Substitutions in a minibinder against a ketosteroid isomerase-like protein

The target was a ketosteroid isomerase-like protein from Bacteroidota, or possibly one domain of it, with the sequence: MSNREILEKANEAFSRGDYEGFLTYCTEDTKWTYVGDRILDGKDKVREYLANAYDESTFQINRYVESGDDLVAIGSIQLKDDRGKIVNYAFCDVWKFRDGKMAELNAFVIKN

The starting binder was a helical miniprotein of 82 residues: SREELEEVYGQIMEIADGYTEKDYIKLLLLLQRFIKAFKALVGDGEELDSARQERREIRKSLKSDPEGAVAAVRALVERLMQ

Predicted complex (target, then binder):
């Protein structure tokens, strides 16, 4: 299975709310950096973040760039702010894979 | 699907029956999954909005008042299963 196919399967689980299923595609030491915001070091921190995630987000991936163990997914995400307003963001998610699992994320999320 | 809603309901009730602090994260994830399954069956509306608000309140109280929060979880999912 390619790294793109692995990410697509993980995102299918995420989209239906199967967050434990999503996490099976991550390494135990997975590290997520939301650049300029926060760092989630390890699968337990990611799980905690997902447990507090707002369930009304939607996202679209428009483009992939693959090279070796790296996979970049570029798209848009819609999030609700504290007042219930939909705010659109562009994202660039830089994934690094190890042994067929998502080991690192560097996420660049910019308000449109 | 109704089948997924029933499956997640069962998992929630199993965890609620023996709830300890180690179950905090798992219960919140299951509840979010349950609400997404409910949305898929009934769509947007007043009942979905209420369920989301109740989950937010449950999340805020689960560590400080686990018995009350777990009771709220049971009441919420039992109501949505009707």
């Amino acid at each position: 299975m390619s790294n793109r196919e692995i990410l697509e399967k993980a995102n299918e689980a995420f989209s239906r709310g199967d967050y434990e299923g999503f996490l099976t595609y991550c390494t135990e030491d997975t590290k997520w950096t939301y650049v300029g915001d926060r760092i989630l070091d390890g699968k337990d921190k990611v799980r905690e973040y997902l447990a507090n995630a707002y369930d009304e987000s939607t996202f679209q991936i428009n483009r992939y760039v693959e090279s070796g163990d790296d996979l970049v997914a570029i798209g848009s995400i819609q999030l609700k702010d504290d007042r219930g307003k939909i705010v659109n963001y562009a994202f660039c998610d830089v994934w690094k894979f190890r042994d067929g699992k998502m080991a690192e994320l560097n996420a660049f999320v910019i308000k449109n | 699907s109704r089948e997924e809603l029933e499956e997640v309901y069962g998992q929630i009730m199993e965890i609620a029956d023996g709830y300890t602090e180690k179950d905090y994260i798992k219960l919140l994830l299951l509840l979010q999954r349950f609400i997404k399954a409910f949305k898929a069956l009934v769509g947007d509306g007043e009942e979905l909005d209420s369920a989301r608000q109740e989950r937010r309140e449950i999340r805020k109280s689960l560590k400080s008042d686990p018995e009350g929060a777990v009771a709220a979880v049971r009441a919420l999912v039992e109501r949505l299963m009707q």

The site on the target comprised the segments Ser15 to Glu20 and Arg47 to Glu56, together with Lys80 and Asp82. It was largely polar, with nonpolar surface at Tyr19, Leu50 and Ala51, and the binder met it with helices 2 and 3. All structures and binding outcomes described here were computed, not measured. Each variant was made from the best design so far, called the template.

Scoring of R33Y placed its predicted binding above that of the starting design. In helix 2, Arg33 had packed against target Gly17 and Asp18 and formed a salt bridge with the latter. Tyrosine gave up the bridge but extended the packing to target Arg16, which also paired with binder Glu4. A broad ring probably suited this surface, and the variant became the template.

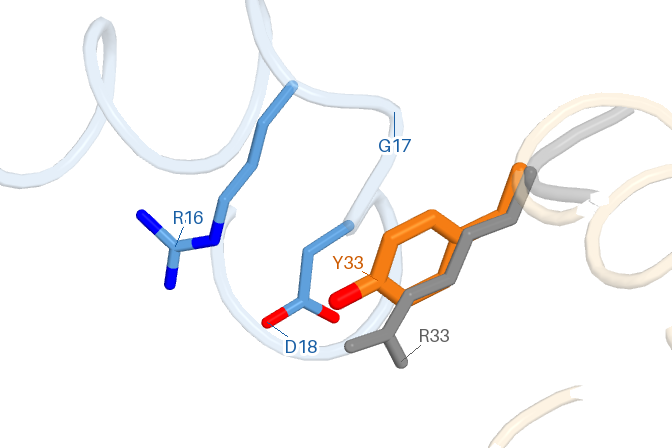
R33Y is shown beside target Arg16, Gly17 and Asp18, with the old side chain gray, the new one orange and target residues blue. In every panel, a dashed line is a polar contact in that particular model; a bond that most other predictions lack is treated as absent in the text.

The L48Y mutant was expected to bind more avidly than the template. Leu48 in helix 3 had made no lasting contact, whereas tyrosine lay against target Glu56 and hydrogen-bonded to it, presumably helped by its length and hydroxyl group. Binder Lys39 and Arg52 also gained salt bridges to target Glu56 and Asp55, respectively. The substitution was kept.

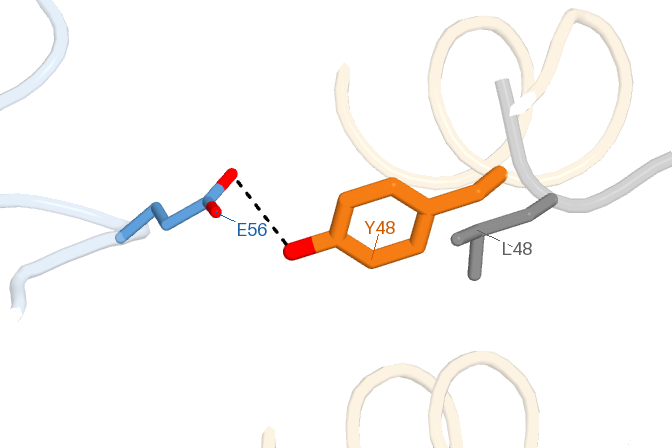
L48Y is shown with target Glu56.

The D49R change hurt predicted binding. Neither side chain at this helix 3 position engaged the target steadily, and the packing shifts elsewhere offered no clear explanation. The template was unchanged.

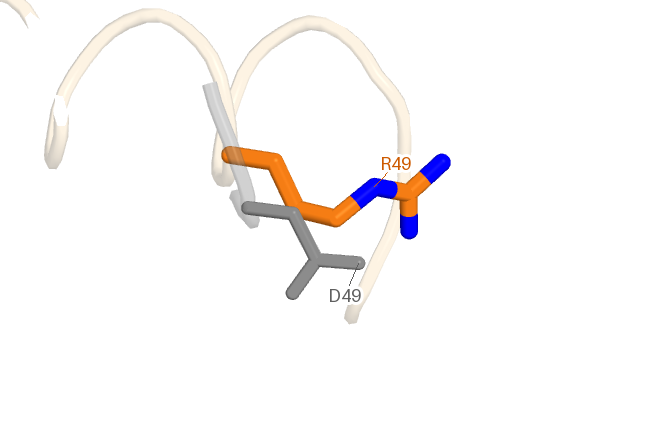
D49R is shown with no target residue close enough to draw.

In the presence of K36Q+D49R, modelled binding appeared diminished. Glutamine in helix 2 preserved the packing of Lys36 against target Arg16 and Gly17 but lost its hydrogen bond to the backbone of target Ser15. Because D49R was unfavorable alone, the cost of that loss was uncertain. The pair was set aside.

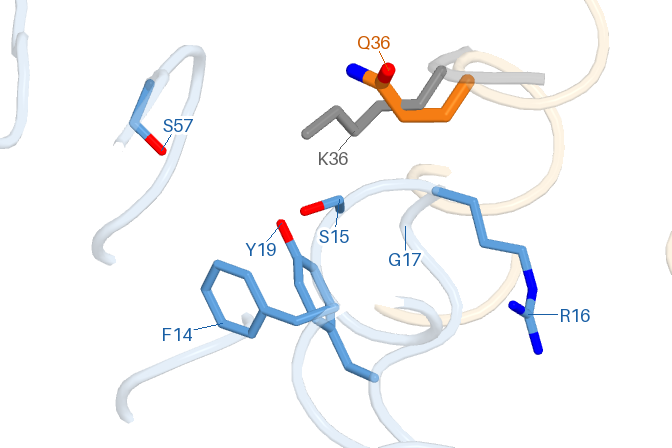
K36Q is shown near target Ser15, Arg16, Gly17 and Tyr19.

Scoring of I25L put it below the template in predicted binding. Ile25 in helix 2 had rested on target Arg47, Glu48 and Ala51, but leucine missed Ala51. As these side chains are isomers, the position of the branch probably mattered. Isoleucine stayed.

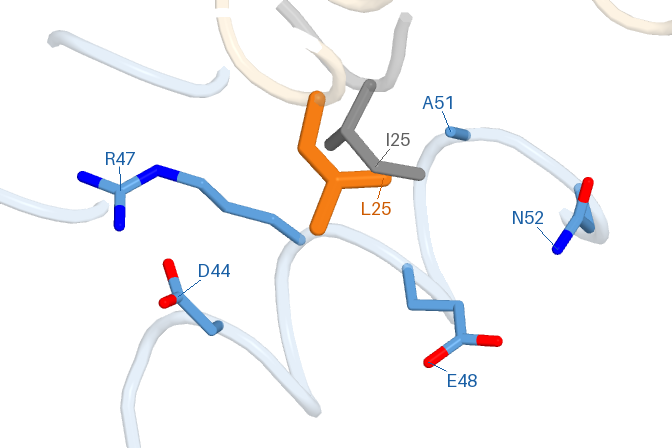
I25L is shown near target Arg47, Glu48 and Ala51.

The Q32N+K36Q+D49R+R55F mutant was predicted to bind more tightly than the template. In helix 2, the shorter Asn32 kept a hydrogen bond to target Tyr19 but lost the one to the Tyr54 backbone, and Gln36 again released target Ser15. In helix 3, Arg49 made no steady contact, and Phe55 only grazed target Ala51, whose backbone arginine had bonded.

Elsewhere, binder Arg52 settled against target Glu56, and like-charge approaches disappeared between binder Asp44 and target Glu56 and between binder Arg52 and target Lys80. Reduced repulsion may have offset the lost bonds. The earlier result for K36Q+D49R pointed to Q32N, R55F or their combination with the others. All four entered the template.

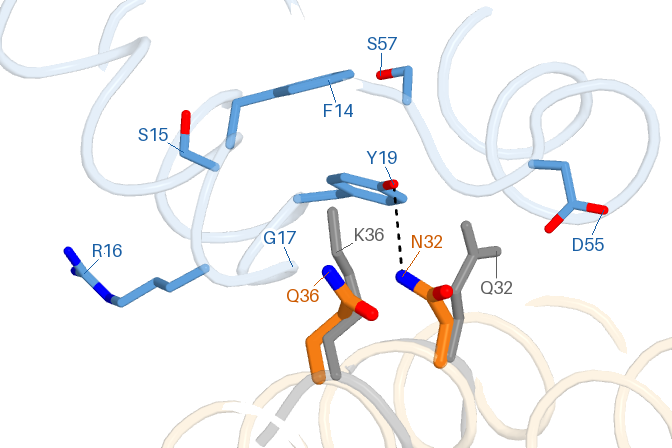
K36Q and Q32N are shown near target Ser15, Arg16, Gly17, Tyr19 and Asp55.

The E4W+Y24H+K39H+R59N change severely hurt predicted binding. In the template, binder Glu4 had paired with target Arg16, binder Tyr24 had bonded to target Asn52, and binder Arg59 had engaged target Asn52, Tyr54 and Asp55. Binder Lys39 had only brushed the target. The variant could not be placed reliably and was discarded, with no single cause identifiable.

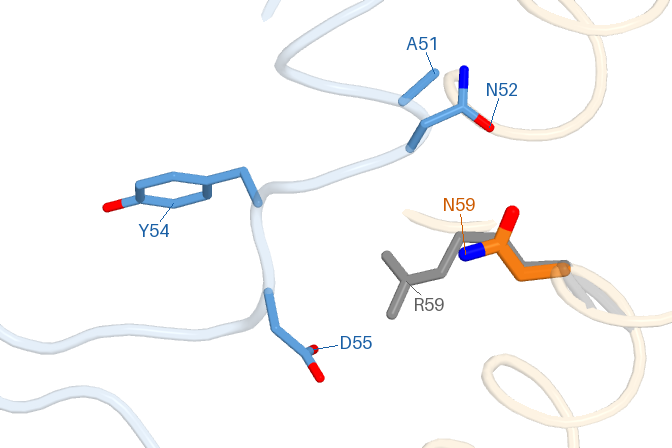
R59N is overlaid on the template's pose beside target Ala51, Asn52, Tyr54 and Asp55.

With L28K present, computed binding appeared greatly diminished. Leu28 in helix 2 had packed against target Ala51, whose methyl group would be a poor partner for a charge. This remained an inference, since no dependable binding geometry emerged. Leucine was retained.

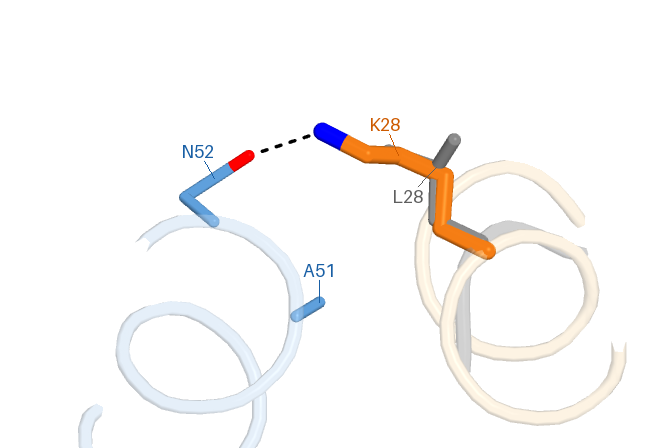
L28K is shown beside target Ala51 and Asn52.

Scoring of E14A+A16V placed its predicted binding above the template's. Neither helix 1 position contacted the target steadily, before or after. However, binder Asn32 gained a hydrogen bond to the backbone of target Leu50, and binder Asp44 a salt bridge to target Lys80. The effect was presumably indirect, perhaps through the packing of the helices. Both substitutions were carried forward.

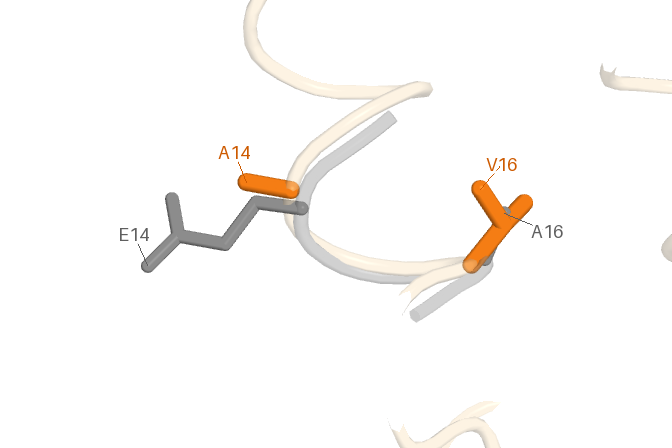
E14A and A16V are shown with no target residue close enough to draw.

The I25V+N32L+R56Y+R59M mutant was expected to bind far less avidly than the template. It shortened binder Ile25, removed the amide through which binder Asn32 could bond to the target backbone, and replaced the helix 3 arginines that bonded to target Asp55 and Ala51. Losing so much polar anchoring was a plausible cause, but the complex could not be modelled confidently. It was dropped.

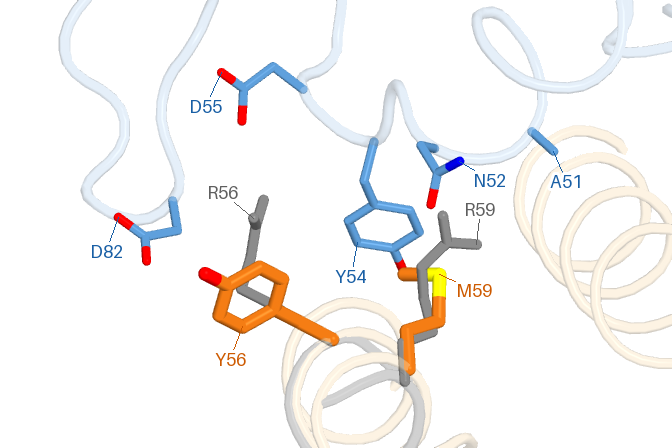
R56Y and R59M are overlaid on the template's pose near target Ala51, Tyr54, Asp55 and Asp82.

The L28K change, made on the newer template, again badly hurt predicted binding. Lysine hydrogen-bonded to target Asn52 in place of leucine's packing on Ala51, while binder Asn32 lost its bonds to the backbone of target Leu50 and Ala51. The polar contact apparently could not replace the nonpolar fit, and Leu28 stayed.

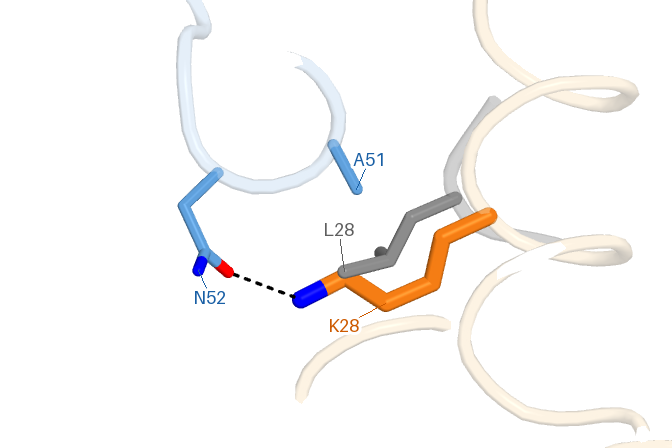
L28K is shown with target Ala51 and Asn52.

In the presence of R59K, modelled binding appeared much weaker. Binder Arg59 had bonded to the backbone of target Ala51 and lain against Tyr54, whereas lysine held no steady contact. Since the charge was conserved, the reach and flat guanidinium group of arginine probably mattered. Arginine was kept.

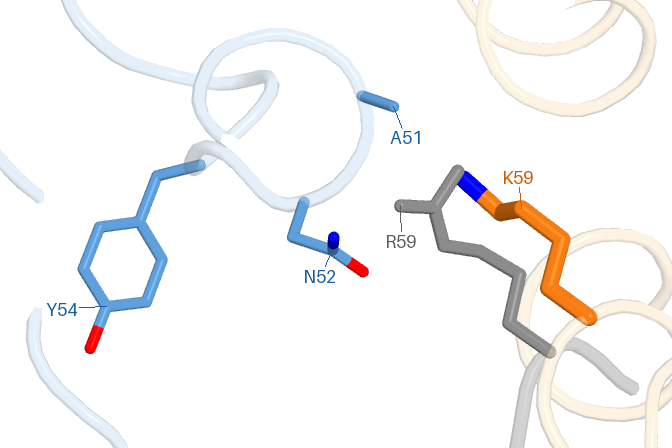
R59K is shown near target Ala51, Asn52 and Tyr54.

Scoring of Y33R+I35V+R52F+R59K put it far below the template in predicted binding. Binder Arg33 covered only target Asp18, and binder Val35 fell away from target Tyr54. Binder Phe52 still touched target Glu56 but lacked arginine's salt bridge to it and hydrogen bonds to Tyr54, while binder Lys59 lacked the bond to target Ala51. These losses could not be apportioned, and the variant was rejected.

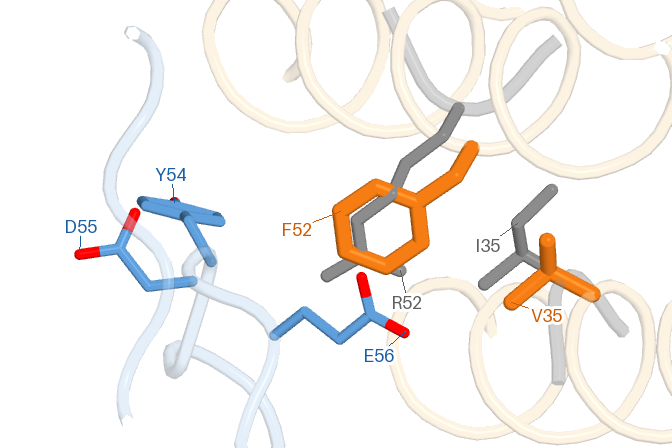
R52F and I35V are shown near target Tyr54, Asp55 and Glu56.

The L28F+K39R mutant was predicted to bind much less avidly than the template. Both helix 2 substitutions preserved chemical class, yet Phe28 lost the packing against target Ala51 and Arg39 the salt bridge to target Glu56. The larger side chains may have fitted poorly, and neither was adopted.

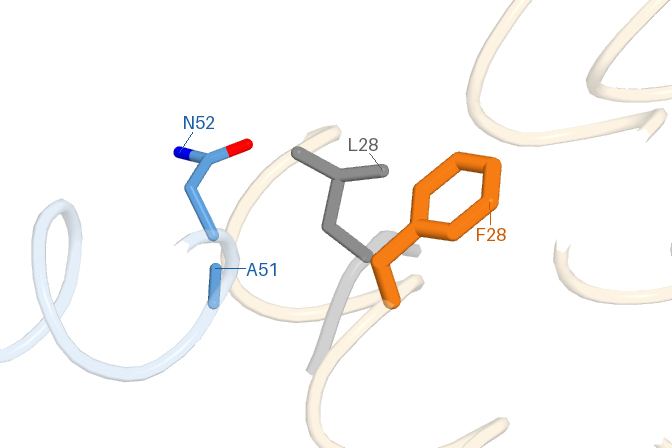
L28F is shown beside target Ala51 and Asn52.

The Y33R+Q36K+R49E+R52F change greatly hurt computed binding. Binder Glu49 turned a like-charge approach to target Lys80 into a salt bridge, but itself lay near target Glu56. Binder Lys36 packed as glutamine had. Meanwhile, binder Arg33 lost target Arg16 and Gly17, and binder Phe52 lost arginine's polar bonds, which together probably outweighed any gain. The template stood.

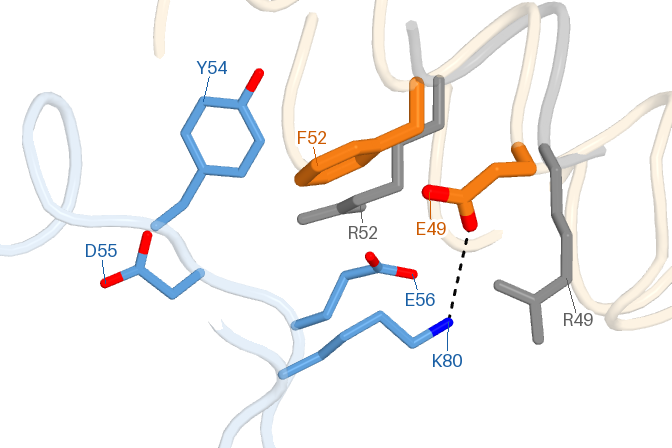
R52F and R49E are shown near target Tyr54, Asp55, Glu56 and Lys80.

With Y33V present, predicted binding appeared sharply diminished. Valine merely skimmed target Gly17 and Asp18 and did not reach Arg16, which also lost its salt bridge to binder Glu4. A small hydrophobic group seemed unable to cover this surface, and tyrosine remained.

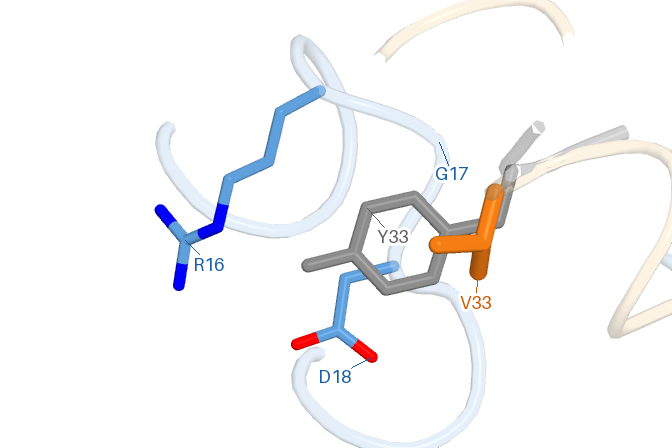
Y33V is shown beside target Arg16, Gly17 and Asp18.

Scoring of R52E+R56Q placed its expected binding far below the template's. Binder Arg52 and Arg56 had both packed against target Tyr54 and had paired with target Glu56 and Asp55, respectively. Reversing one charge and removing the other probably spoiled the match to this acidic stretch, although no reliable complex was obtained. Both arginines stayed.

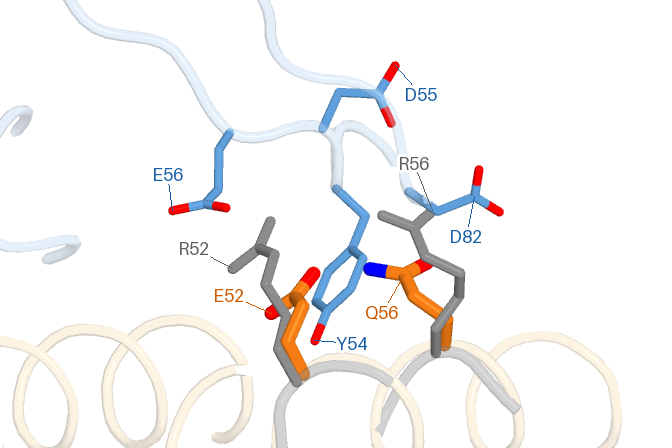
R52E and R56Q are overlaid on the template's pose near target Tyr54, Asp55, Glu56 and Asp82.

The I35V mutant was expected to bind less avidly than the template. Ile35 in helix 2 had only brushed target Tyr54, and valine, one carbon smaller, lost that contact. Backbone hydrogen bonding involving binder Asn32 and Arg52 also declined, despite new polar contacts elsewhere. Isoleucine may have helped to position its neighbors, and it was retained.

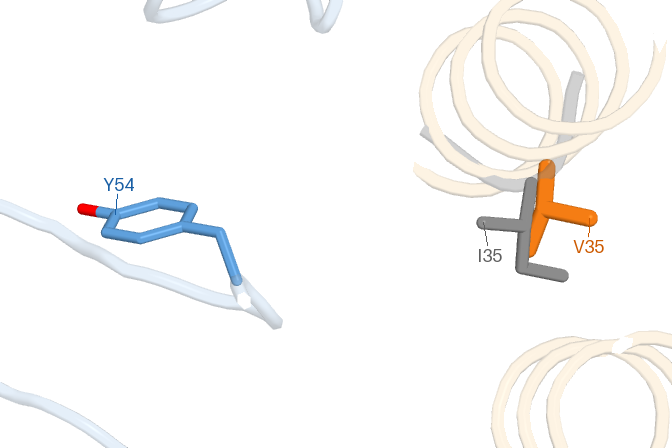
I35V is shown with target Tyr54.

The Y24L+Y33F change strongly impaired predicted binding. Binder Leu24 lost tyrosine's light contact with target Asn52, while binder Phe33 still covered target Arg16 to Asp18. Elsewhere, binder Ile25 and Asn32 lost their hold on target Ala51. Either substitution could have shifted helix 2, and neither was kept.

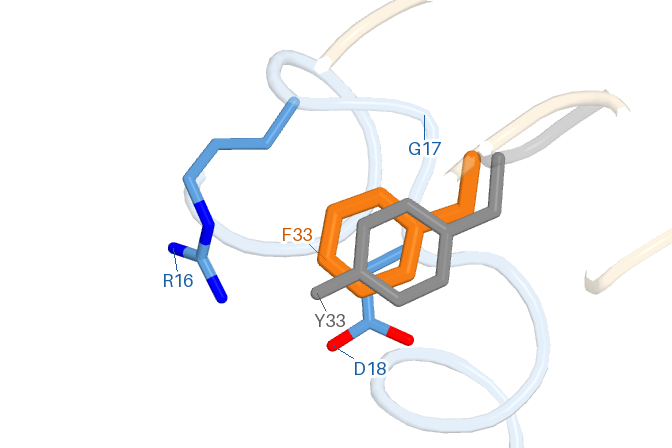
Y33F is shown beside target Arg16, Gly17 and Asp18.

The best design overall carried E14A+A16V+Q32N+R33Y+K36Q+L48Y+D49R+R55F. Its interface was modelled with confidence, and its predicted binding was far better than that of the starting binder. Its sequence was: SREELEEVYGQIMAIVDGYTEKDYIKLLLLLNYFIQAFKALVGDGEEYRSARQEFREIRKSLKSDPEGAVAAVRALVERLMQ

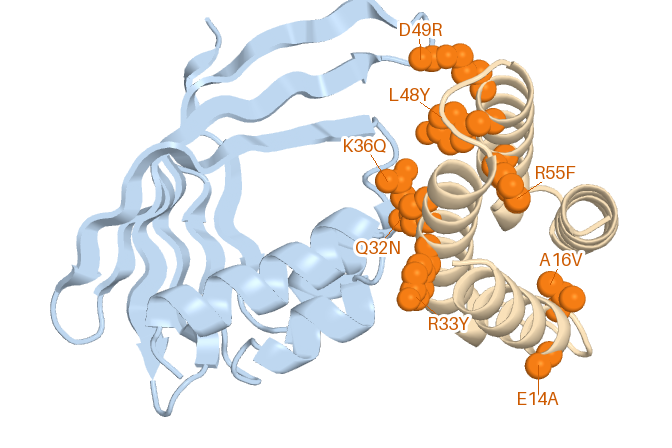
The final complex is shown with the target pale blue, the binder pale orange and side chains that differ from the start as orange spheres.

The predictions favored closely fitted aliphatic side chains around target Ala51, supplied by binder Ile25, Leu28 and the unvaried Leu29, with binder Asn32 bonding to the adjacent target backbone. They favored tyrosine at binder position 33, covering target Arg16 to Asp18, and at position 48, reaching target Glu56. Along helix 3, they favored arginines at positions 52, 56 and 59, which packed around target Tyr54 and bonded to the nearby backbone and acidic side chains.

On the same predictions, the changes to avoid in the binder were a charge at position 28, altered branching at 25, a smaller side chain at 33 or 35, and even the conservative lysine at 59. Extra bulk at 28 and loss of arginine at 52 or 56 were also suspect, though tested only in combinations. Substitutions away from the interface mattered as well, possibly by adjusting how the binding helices met the target.